# Editing a minibinder against a Prymnesiophyceae methyltransferase domain

The target is a methyltransferase type 12 domain-containing protein from Prymnesiophyceae.

Target sequence: PEGRRIGALEVGAGTGGTAAQVLPVLAPACDRYIFTDVSDFFLRQAARRFGSFACFEAALLNIDADPRLQGFASHELDLVVAANVLHATPSVLTALRHCRQLLRPGGALVVNEAVRVFRFVQVVFGQTDGWWLF

Starting binder sequence: SDDDDKRAVAEALVRFVMRLRDHPDDAEELAKEFLEVAKKYNQSINGLIILNVNGSDIAVPYDSDEGIIIVYR

In silico complex, binder last:
Amino acid sequence: PEGRRIGALEVGAGTGGTAAQVLPVLAPACDRYIFTDVSDFFLRQAARRFGSFACFEAALLNIDADPRLQGFASHELDLVVAANVLHATPSVLTALRHCRQLLRPGGALVVNEAVRVFRFVQVVFGQTDGWWLF
Amino acid sequence: SDDDDKRAVAEALVRFVMRLRDHPDDAEELAKEFLEVAKKYNQSINGLIILNVNGSDIAVPYDSDEGIIIVYR
């Protein structure tokens, strides 16, 4: 649309493999691509690599803790990407809840995990009591 | 090539997000179209998409041998 651009955030973005593929394609339609990780080292490297993109931002985010307390507004983003990160969190359900909290109505969370992803996660999410945790 | 495949998936993701913004009622169909591209170009990755449309969550199953299905209510 003429006035609204895509707001996106990457959880646990690491060395920037996902951003390297997505940013060049998304940037023309994107006003914020928030590259997040718990490691300041990765954030500084990402800023050197991607900082020329006007939409690029680097920020610390521990997805296991409430994003509101870390400076992230709720329900504002169109896209959250979690590539190869959720399996390493202490509670996948908590991490997913926090990702959902970042998304505006109509936004999408895209999770990309290896093939061994998560008989554990599937069992937790497959129980009817767990599907409405948000 | 491997880089061409990664770029094709990134392009499909961007197309998905932009179409979802403009046509939120088509969310499930759009997500399935993106996942078909991702599956075509990356045989070792399983994915899931969690959508929050009109206050109701829609999880689009990405079914492989060990796929993940999420249904939000």
């Amino acid at each position: 649309p003429e006035g609204r651009r895509i707001g996106a955030l990457e959880v646990g973005a690491g060395t920037g493999g996902t951003a390297a593929q997505v940013l060049p394609v998304l940037a023309p339609a994107c006003d914020r691509y928030i590259f997040t990780d718990v490691s300041d080292f990765f954030l500084r490297q990402a800023a050197r690599r991607f900082g020329s993109f006007a939409c690029f931002e680097a920020a610390l985010l521990n997805i296991d803790a409430d994003p509101r307390l870390q400076g992230f507004a709720s329900h504002e983003l169109d896209l959250v990407v979690a590539a190869n990160v959720l399996h390493a969190t202490p509670s996948v359900l908590t991490a997913l809840r926090h990702c959902r909290q970042l998304l505006r109505p109509g936004g999408a969370l895209v999770v990309n995990e290896a093939v061994r992803v998560f008989r554990f996660v599937q069992v937790v999410f497959g129980q009817t009591d767990g599907w409405w945790l948000f | 090539s491997d880089d061409d495949d990664k770029r094709a998936v990134a392009e499909a993701l961007v197309r998905f997000v932009m179409r979802l913004r403009d046509h939120p009622d088509d969310a499930e169909e759009l997500a399935k179209e993106f996942l078909e591209v991702a599956k075509k170009y990356n045989q070792s990755i399983n994915g899931l998409i969690i959508l929050n449309v009109n206050g109701s969550d829609i999880a689009v199953p990405y079914d492989s041998d060990e796929g993940i299905i999420i249904v939000y209510r």

All structures and outcomes here come from computation, not from laboratory measurement.

## Design 1

What does phenylalanine do in place of Asn52, a residue in the binder's first strand that shares a backbone hydrogen bond with target Gly106?

It is predicted to boost binding over the starting binder, and this design becomes the reference on which further edits are made. The binder shifts, its Asp57 loses a salt bridge to target Arg100, and Phe52 only grazes target Gly107 and Ala108. These contacts do not explain the gain.

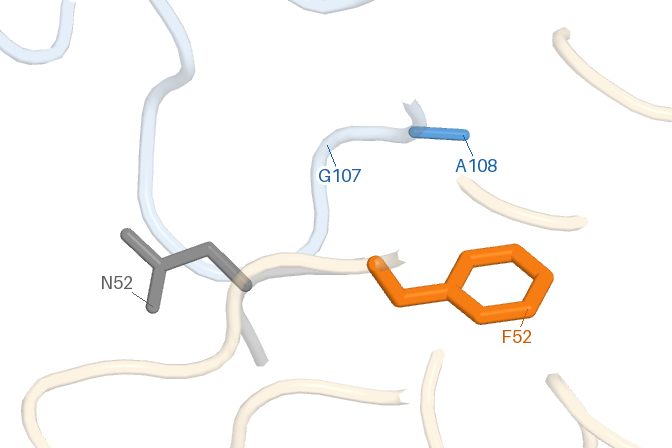
Phenylalanine (orange) in place of binder Asn52 (gray), with target Gly107 and Ala108 (blue). Only one of the repeated predictions is pictured each time, with dashes for its possible hydrogen bonds; a bond that most other predictions lack is treated as absent in the text.

## Design 2

Binder Ile45 now has no lasting target contact, and Ile50 brushes target Leu109 and Val110. What follows from aspartate in place of Ile45 and phenylalanine in place of Ile50?

The prediction is about level, so the reference stands. Phe50 pairs its backbone with target Val111 and lies against that residue, Glu113, Phe118 and Val121. Either this packing adds little or the aspartate offsets it.

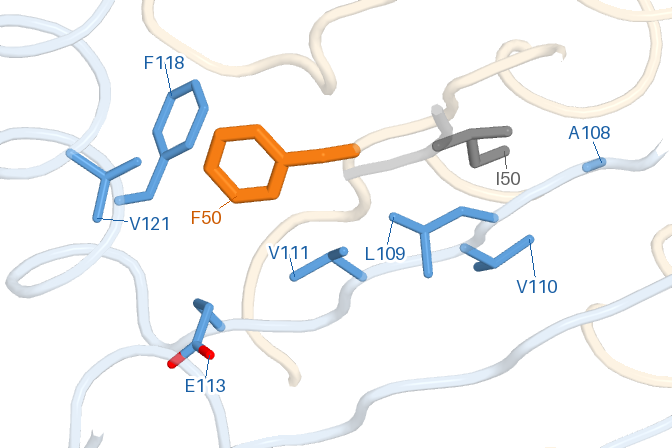
Phenylalanine in place of binder Ile50, with target Val111, Glu113, Phe118 and Val121.

## Design 3

How does the binder fare with asparagine in place of Gly47, a loop residue that skims target Asn112, Glu113 and Ala114?

It roughly ties in silico, and the edit is dropped. Asn47 forms a backbone hydrogen bond with target Glu113 and rests on Val115, but binder Ile68 leaves target Phe118, possibly an even trade.

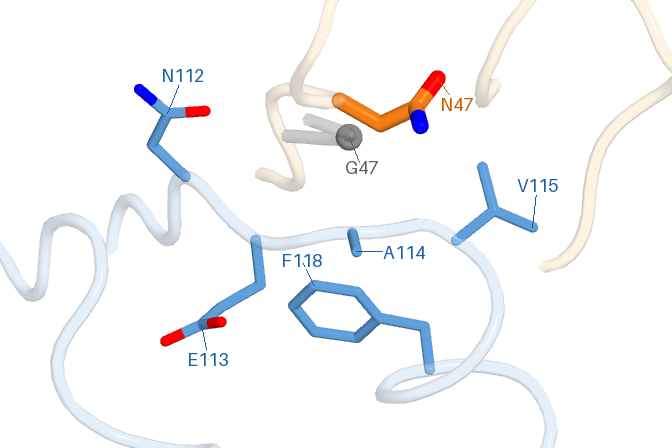
Asparagine in place of binder Gly47, with target Glu113, Val115 and Phe118.

## Design 4

In the binder's first strand, Leu48 lightly touches target Val111, Asn112 and Phe118, while Ile50 brushes target Leu109 and Val110. What about tyrosine in place of Leu48 and phenylalanine in place of Ile50?

The pair comes out ahead in the prediction, and both edits join Phe52 in the reference. Tyr48 hydrogen-bonds through its backbone to target Asn112 and Glu113 and leans on Val115. Phe50 pairs with the backbone of target Val111 and meets Phe118. The rings probably help seat the binder's strand along the target's, though neither edit can be credited alone.

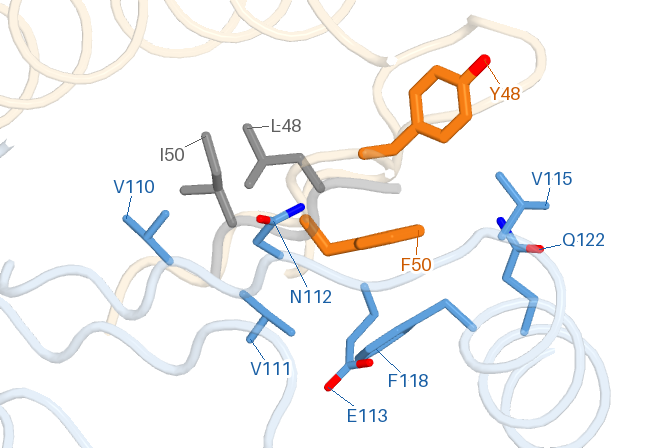
Tyrosine in place of binder Leu48 and phenylalanine in place of Ile50, with target Val111, Asn112, Glu113, Val115 and Phe118.

## Design 5

The backbone of Ile45, in the binder's second helix, now hydrogen-bonds to target Asn112. What does aspartate in place of Ile45 do by itself?

It is disfavored by the calculation. Asp45 makes no lasting contact, and binder Leu13, Phe34 and Ile49 all come off target Val110, although binder Phe50 gains packing. A charge here may unsettle the neighboring nonpolar cluster.

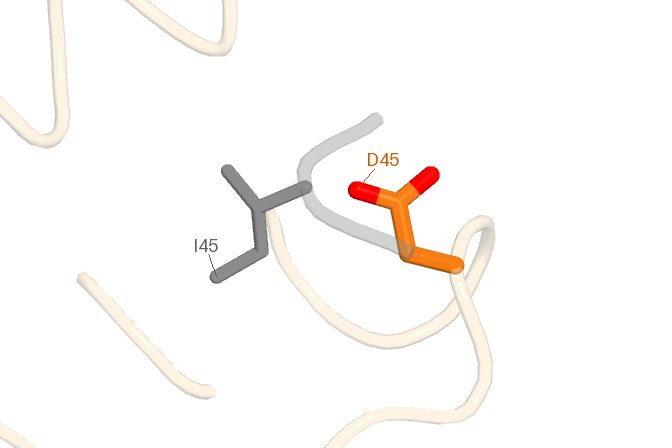
Aspartate in place of binder Ile45, with no target residue near enough to show.

## Design 6

What if aspartate in place of Ile45, the partner of target Asn112, comes with glycine in place of Ser56, a binder loop residue without a stable target contact?

This design underperforms the reference in silico. Neither new residue engages the target, and the same packing around target Val110 disappears, even as binder Phe52 reaches target Trp132. The resemblance to Design 5 points to the aspartate.

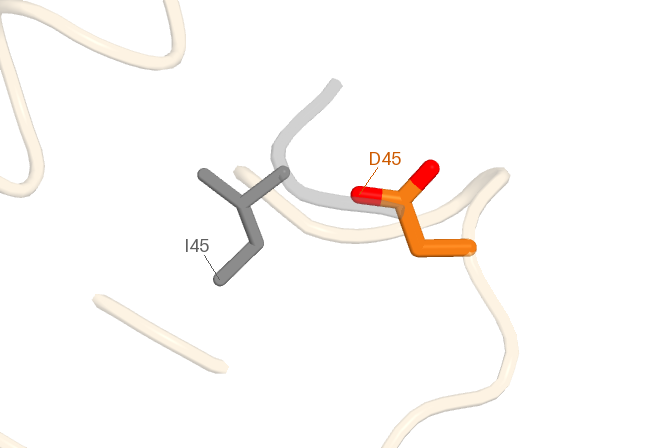
Aspartate in place of binder Ile45, with no target residue within drawing range.

## Design 7

Val17, in the binder's first helix, sits against target Ile6 and Leu79, and binder Leu51 grazes target Leu109 and Val110. How do isoleucine in place of Val17 and phenylalanine in place of Leu51 perform?

Together they are predicted to diminish binding. Ile17 adds target Asp78, and Phe51 settles among target Leu96, Leu109, Val111 and Phe125. The binder moves, however, losing hydrogen bonds to target Asn112. Phe51 may compete for the patch that binder Phe52 occupies in the reference, but the edits are not separated.

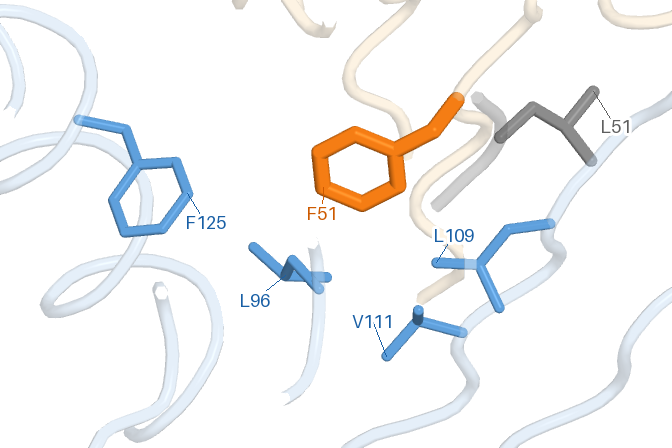
Phenylalanine in place of binder Leu51, with target Leu96, Leu109, Val111 and Phe125.

## Design 8

What happens with isoleucine in place of Gly47, the binder loop residue skimming target Asn112, Glu113 and Ala114?

The design comes out behind in the prediction. Ile47 has only faint contact with target Val110 through Asn112, and the binder slides so that its Tyr48 pairs with target Val111. Since asparagine is tolerated in Design 3, the likely trouble is isoleucine's branching next to the backbone.

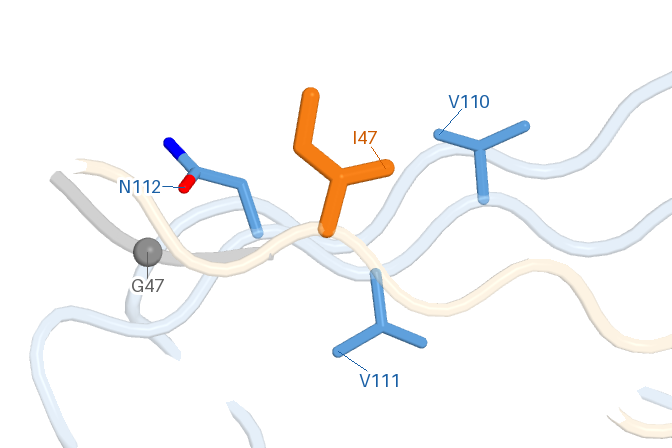
Isoleucine in place of binder Gly47, with target Val110, Val111 and Asn112.

## Design 9

The binder's last two residues both brush target Arg100 and Phe134. Do serine in place of Tyr72 and methionine in place of Arg73 matter?

The calculation finds little difference, and neither is kept. Ser72 has no lasting contact, while Met73 lies against target Arg100 and hydrogen-bonds to it through the backbone. This end of the binder seems to contribute little.

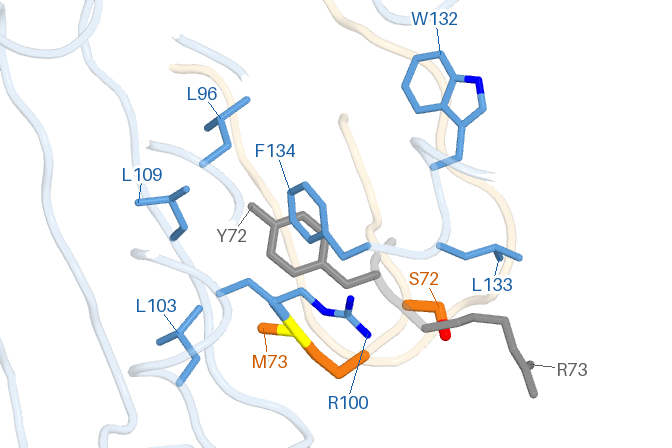
Serine in place of binder Tyr72 and methionine in place of Arg73, with target Arg100, Trp132 and Phe134.

## Design 10

What is the effect of glutamine in place of Val53, a binder strand residue resting on target Gly106?

The edit is predicted to diminish binding. Gln53 scarcely reaches Gly106, and the shifted binder loses hydrogen bonds to target Ala20 and Asn112. Valine, compact and well suited to strands, probably holds this segment in position better than flexible glutamine.

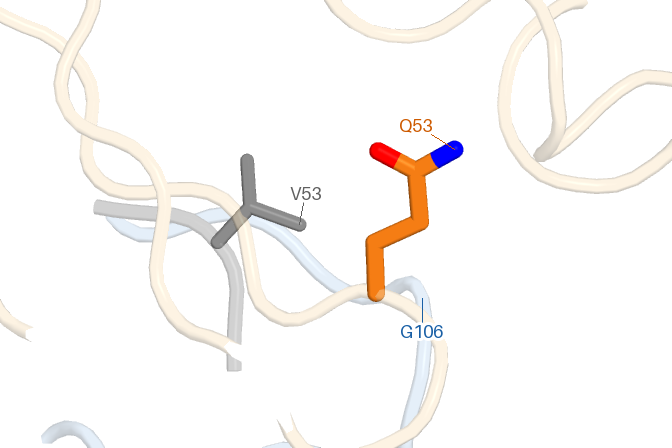
Glutamine in place of binder Val53, with target Gly106.

## Design 11

Binder Glu11 lies against target Val25, and binder Ile70 against target Phe125. What comes of leucine in place of Glu11 and phenylalanine in place of Ile70?

Predicted binding hardly changes, and the reference stays. Leu11 keeps the Val25 contact, while Phe70 trades target Phe125 for Gln122. Both sites appear to accept other side chains, at least in combination.

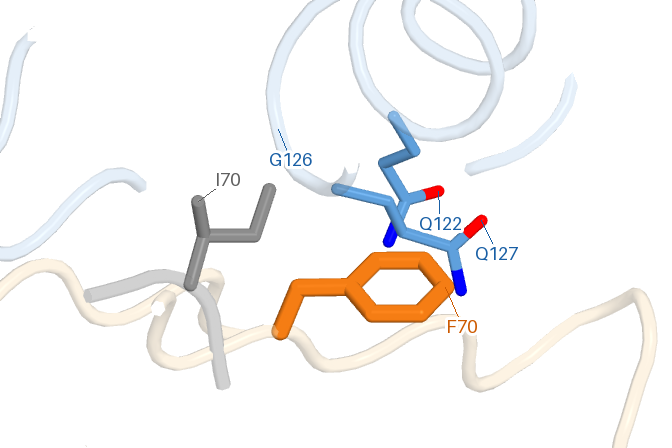
Phenylalanine in place of binder Ile70, with target Gln122, Gly126 and Gln127.

## Design 12

In the reference, binder Phe52 nestles among target Leu96, Leu109 and Val111 and pairs with the Leu109 backbone. How does histidine in place of Phe52 compare?

It comes out far behind in the prediction. His52 moves to target Pro105 and pairs with Gly106 and Gly107, while binder Tyr48 loses its hold on target Asn112, Glu113 and Val115. The smaller, more polar ring apparently cannot anchor the strand in the hydrophobic patch.

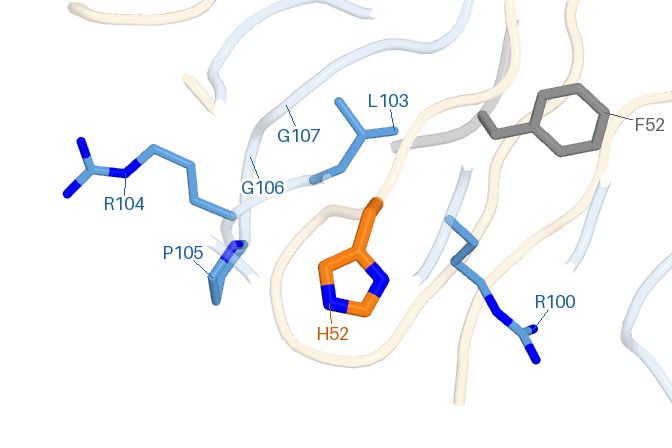
Histidine in place of binder Phe52, with target Pro105, Gly106 and Gly107.

## Design 13

Binder Arg7 hydrogen-bonds to target Ala20 and Gln21, and binder Tyr72 grazes target Arg100, Trp131 and Phe134. What about glutamine in place of Arg7 and arginine in place of Tyr72?

The design is about even in silico and is not adopted. Gln7 only skims target Gln21 and Val25, and Arg72 finds no stable partner. The hydrogen bonds of Arg7 may therefore be dispensable.

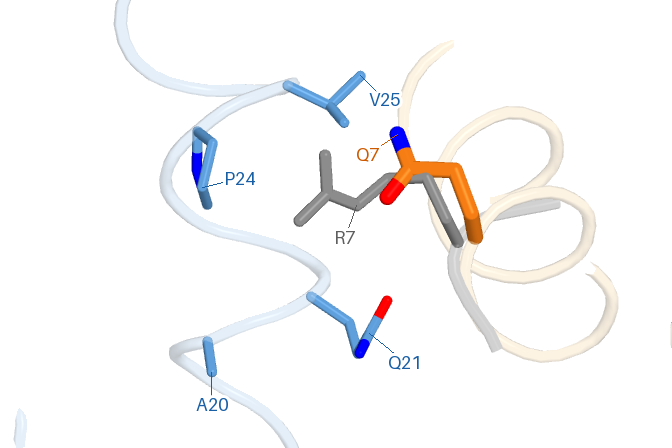
Glutamine in place of binder Arg7, with target Ala20, Gln21 and Val25.

## Design 14

Binder Phe34 covers target Val110, and binder Asn54 hydrogen-bonds to target Arg100 and the backbone of Leu103, Arg104, Gly106 and Gly107. What do leucine in place of Phe34 and aspartate in place of Asn54 do?

They are strongly disfavored by the calculation. Leu34 hardly reaches Val110, and Asp54 loses the hydrogen bonds, merely brushing target Pro105 and Gly106. Leucine is smaller, and aspartate lacks the amide that donates to backbone carbonyls, so either edit could be responsible.

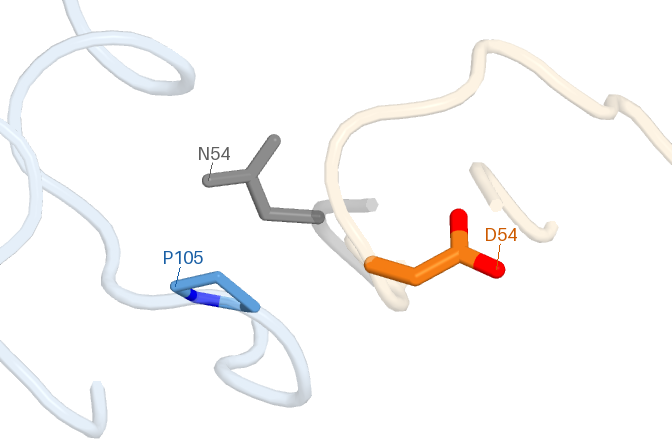
Aspartate in place of binder Asn54, with target Pro105.

## Design 15

Binder Arg7 bonds to target Ala20 and Gln21, while binder Leu13 bridges target Val22 and Val110. How do tryptophan in place of Arg7 and isoleucine in place of Leu13 fare?

They underperform by a wide margin in silico. The binder cannot be placed reliably, so its new contacts are unknown. A bulky ring or isoleucine's poorer fit in a helix might be the cause.

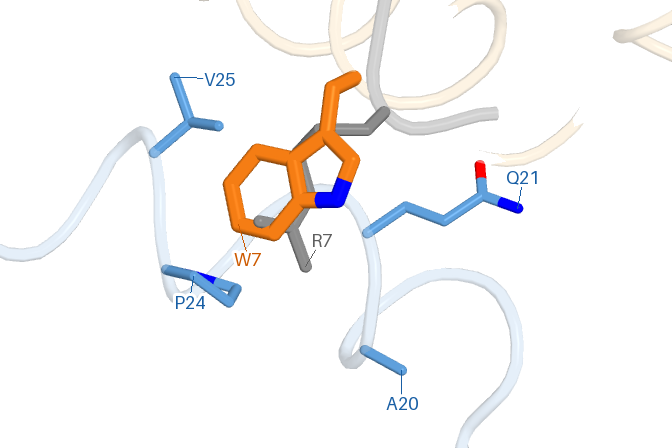
Tryptophan in place of binder Arg7, with target Ala20, Gln21, Pro24 and Val25.

## Design 16

What does tyrosine alone do in place of Arg7, the binder's link to target Ala20 and Gln21?

It is predicted to diminish binding greatly. Tyr7 leans on target Val25 without the old hydrogen bonds, and distant contacts with target Gly3 and Asn112 vanish. Because glutamine also gives up those bonds in Design 13, aromatic bulk is the likelier problem.

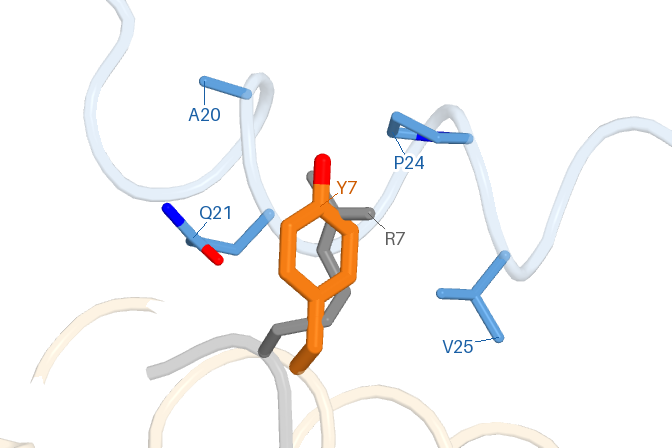
Tyrosine in place of binder Arg7, with target Ala20, Gln21 and Val25.

## Design 17

Asp22, at the end of the binder's first helix, lightly touches target Pro1, Glu2 and Gly3. What follows from tyrosine in place of Asp22?

The calculation heavily disfavors it. Tyr22 rests on target Pro1, and the binder shifts, bringing its Arg21 near the like charge of target Arg4 and its Phe34 off target Val110. The ring may draw the helix out of a better position.

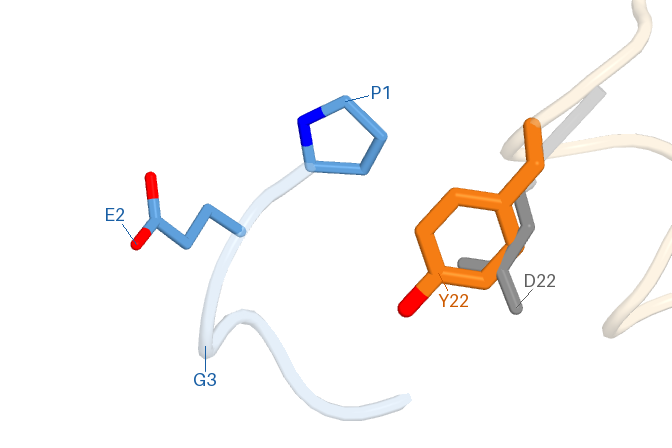
Tyrosine in place of binder Asp22, with target Pro1, Glu2 and Gly3.

## Design 18

Binder His23 sits in a loop without lasting target contact, and binder Phe34 covers target Val110. What about tyrosine in place of His23 and glycine in place of Phe34?

The pair comes out far behind in the prediction. Neither new residue holds the target, and the binder's first helix loses packing from Phe16 to target Ala108 and from Val17 to target Ile6. Glycine plausibly leaves a cavity and loosens the second helix, though its effect is not isolated.

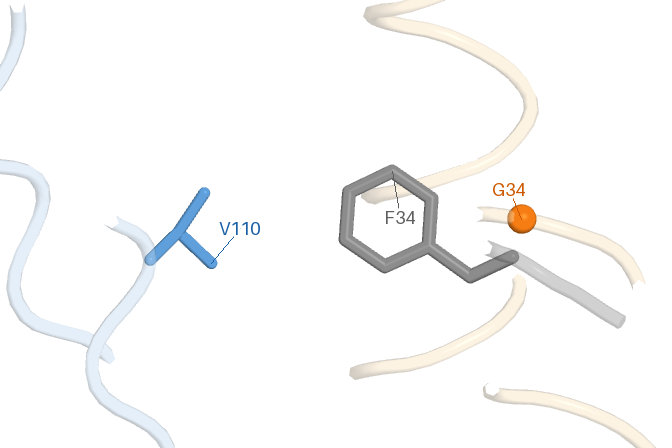
Glycine in place of binder Phe34, with target Val110.

## Which design leads overall?

Design 4 comes out far ahead of the starting binder in the prediction. It carries tyrosine in place of Leu48 and phenylalanine in place of both Ile50 and Asn52.

Final binder sequence: SDDDDKRAVAEALVRFVMRLRDHPDDAEELAKEFLEVAKKYNQSINGYIFLFVNGSDIAVPYDSDEGIIIVYR

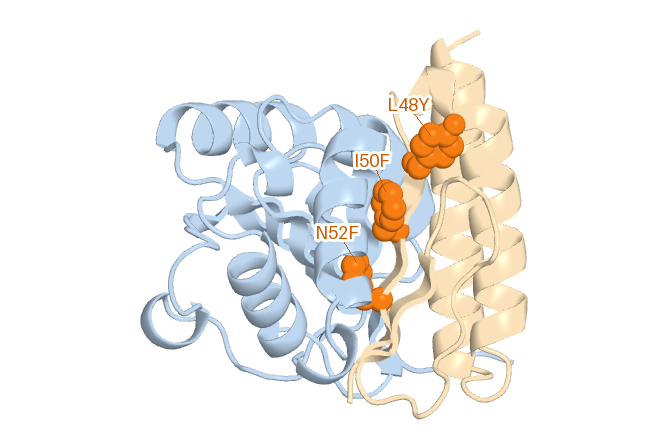
The final complex, with the target pale blue, the binder pale orange and the side chains that differ from the start as orange spheres.

## What does this target want from a binder?

The predictions favor a binder strand paired with the target's backbone from Gly106 to Glu113. A hydrophobic ring at binder position 52 suits the patch formed by target Leu96, Leu109 and Val111. Aromatic residues at binder positions 48 and 50, favored as a pair, meet target Val115 and Phe118. Compact Val53 and the hydrogen-bonding amide of Asn54 appear to secure the end of the binder's strand.

The favored binder also surrounds target Val110 with its nonpolar Leu13, Phe34 and Ile49, and lays its first helix against target Ile6, Val22, Val25 and Leu79. Binder positions 11, 70, 72 and 73 look more permissive.

On the binder, the predictions argue against aromatic bulk at positions 7 and 22, aspartate at 45, isoleucine at 47, histidine at 52 and glutamine at 53. Shrinking Phe34, charging position 54 and adding a ring at 51 also look risky, though each is seen only alongside another edit. New local contacts tend not to pay when they displace the strand pairing or the packing around target Val110.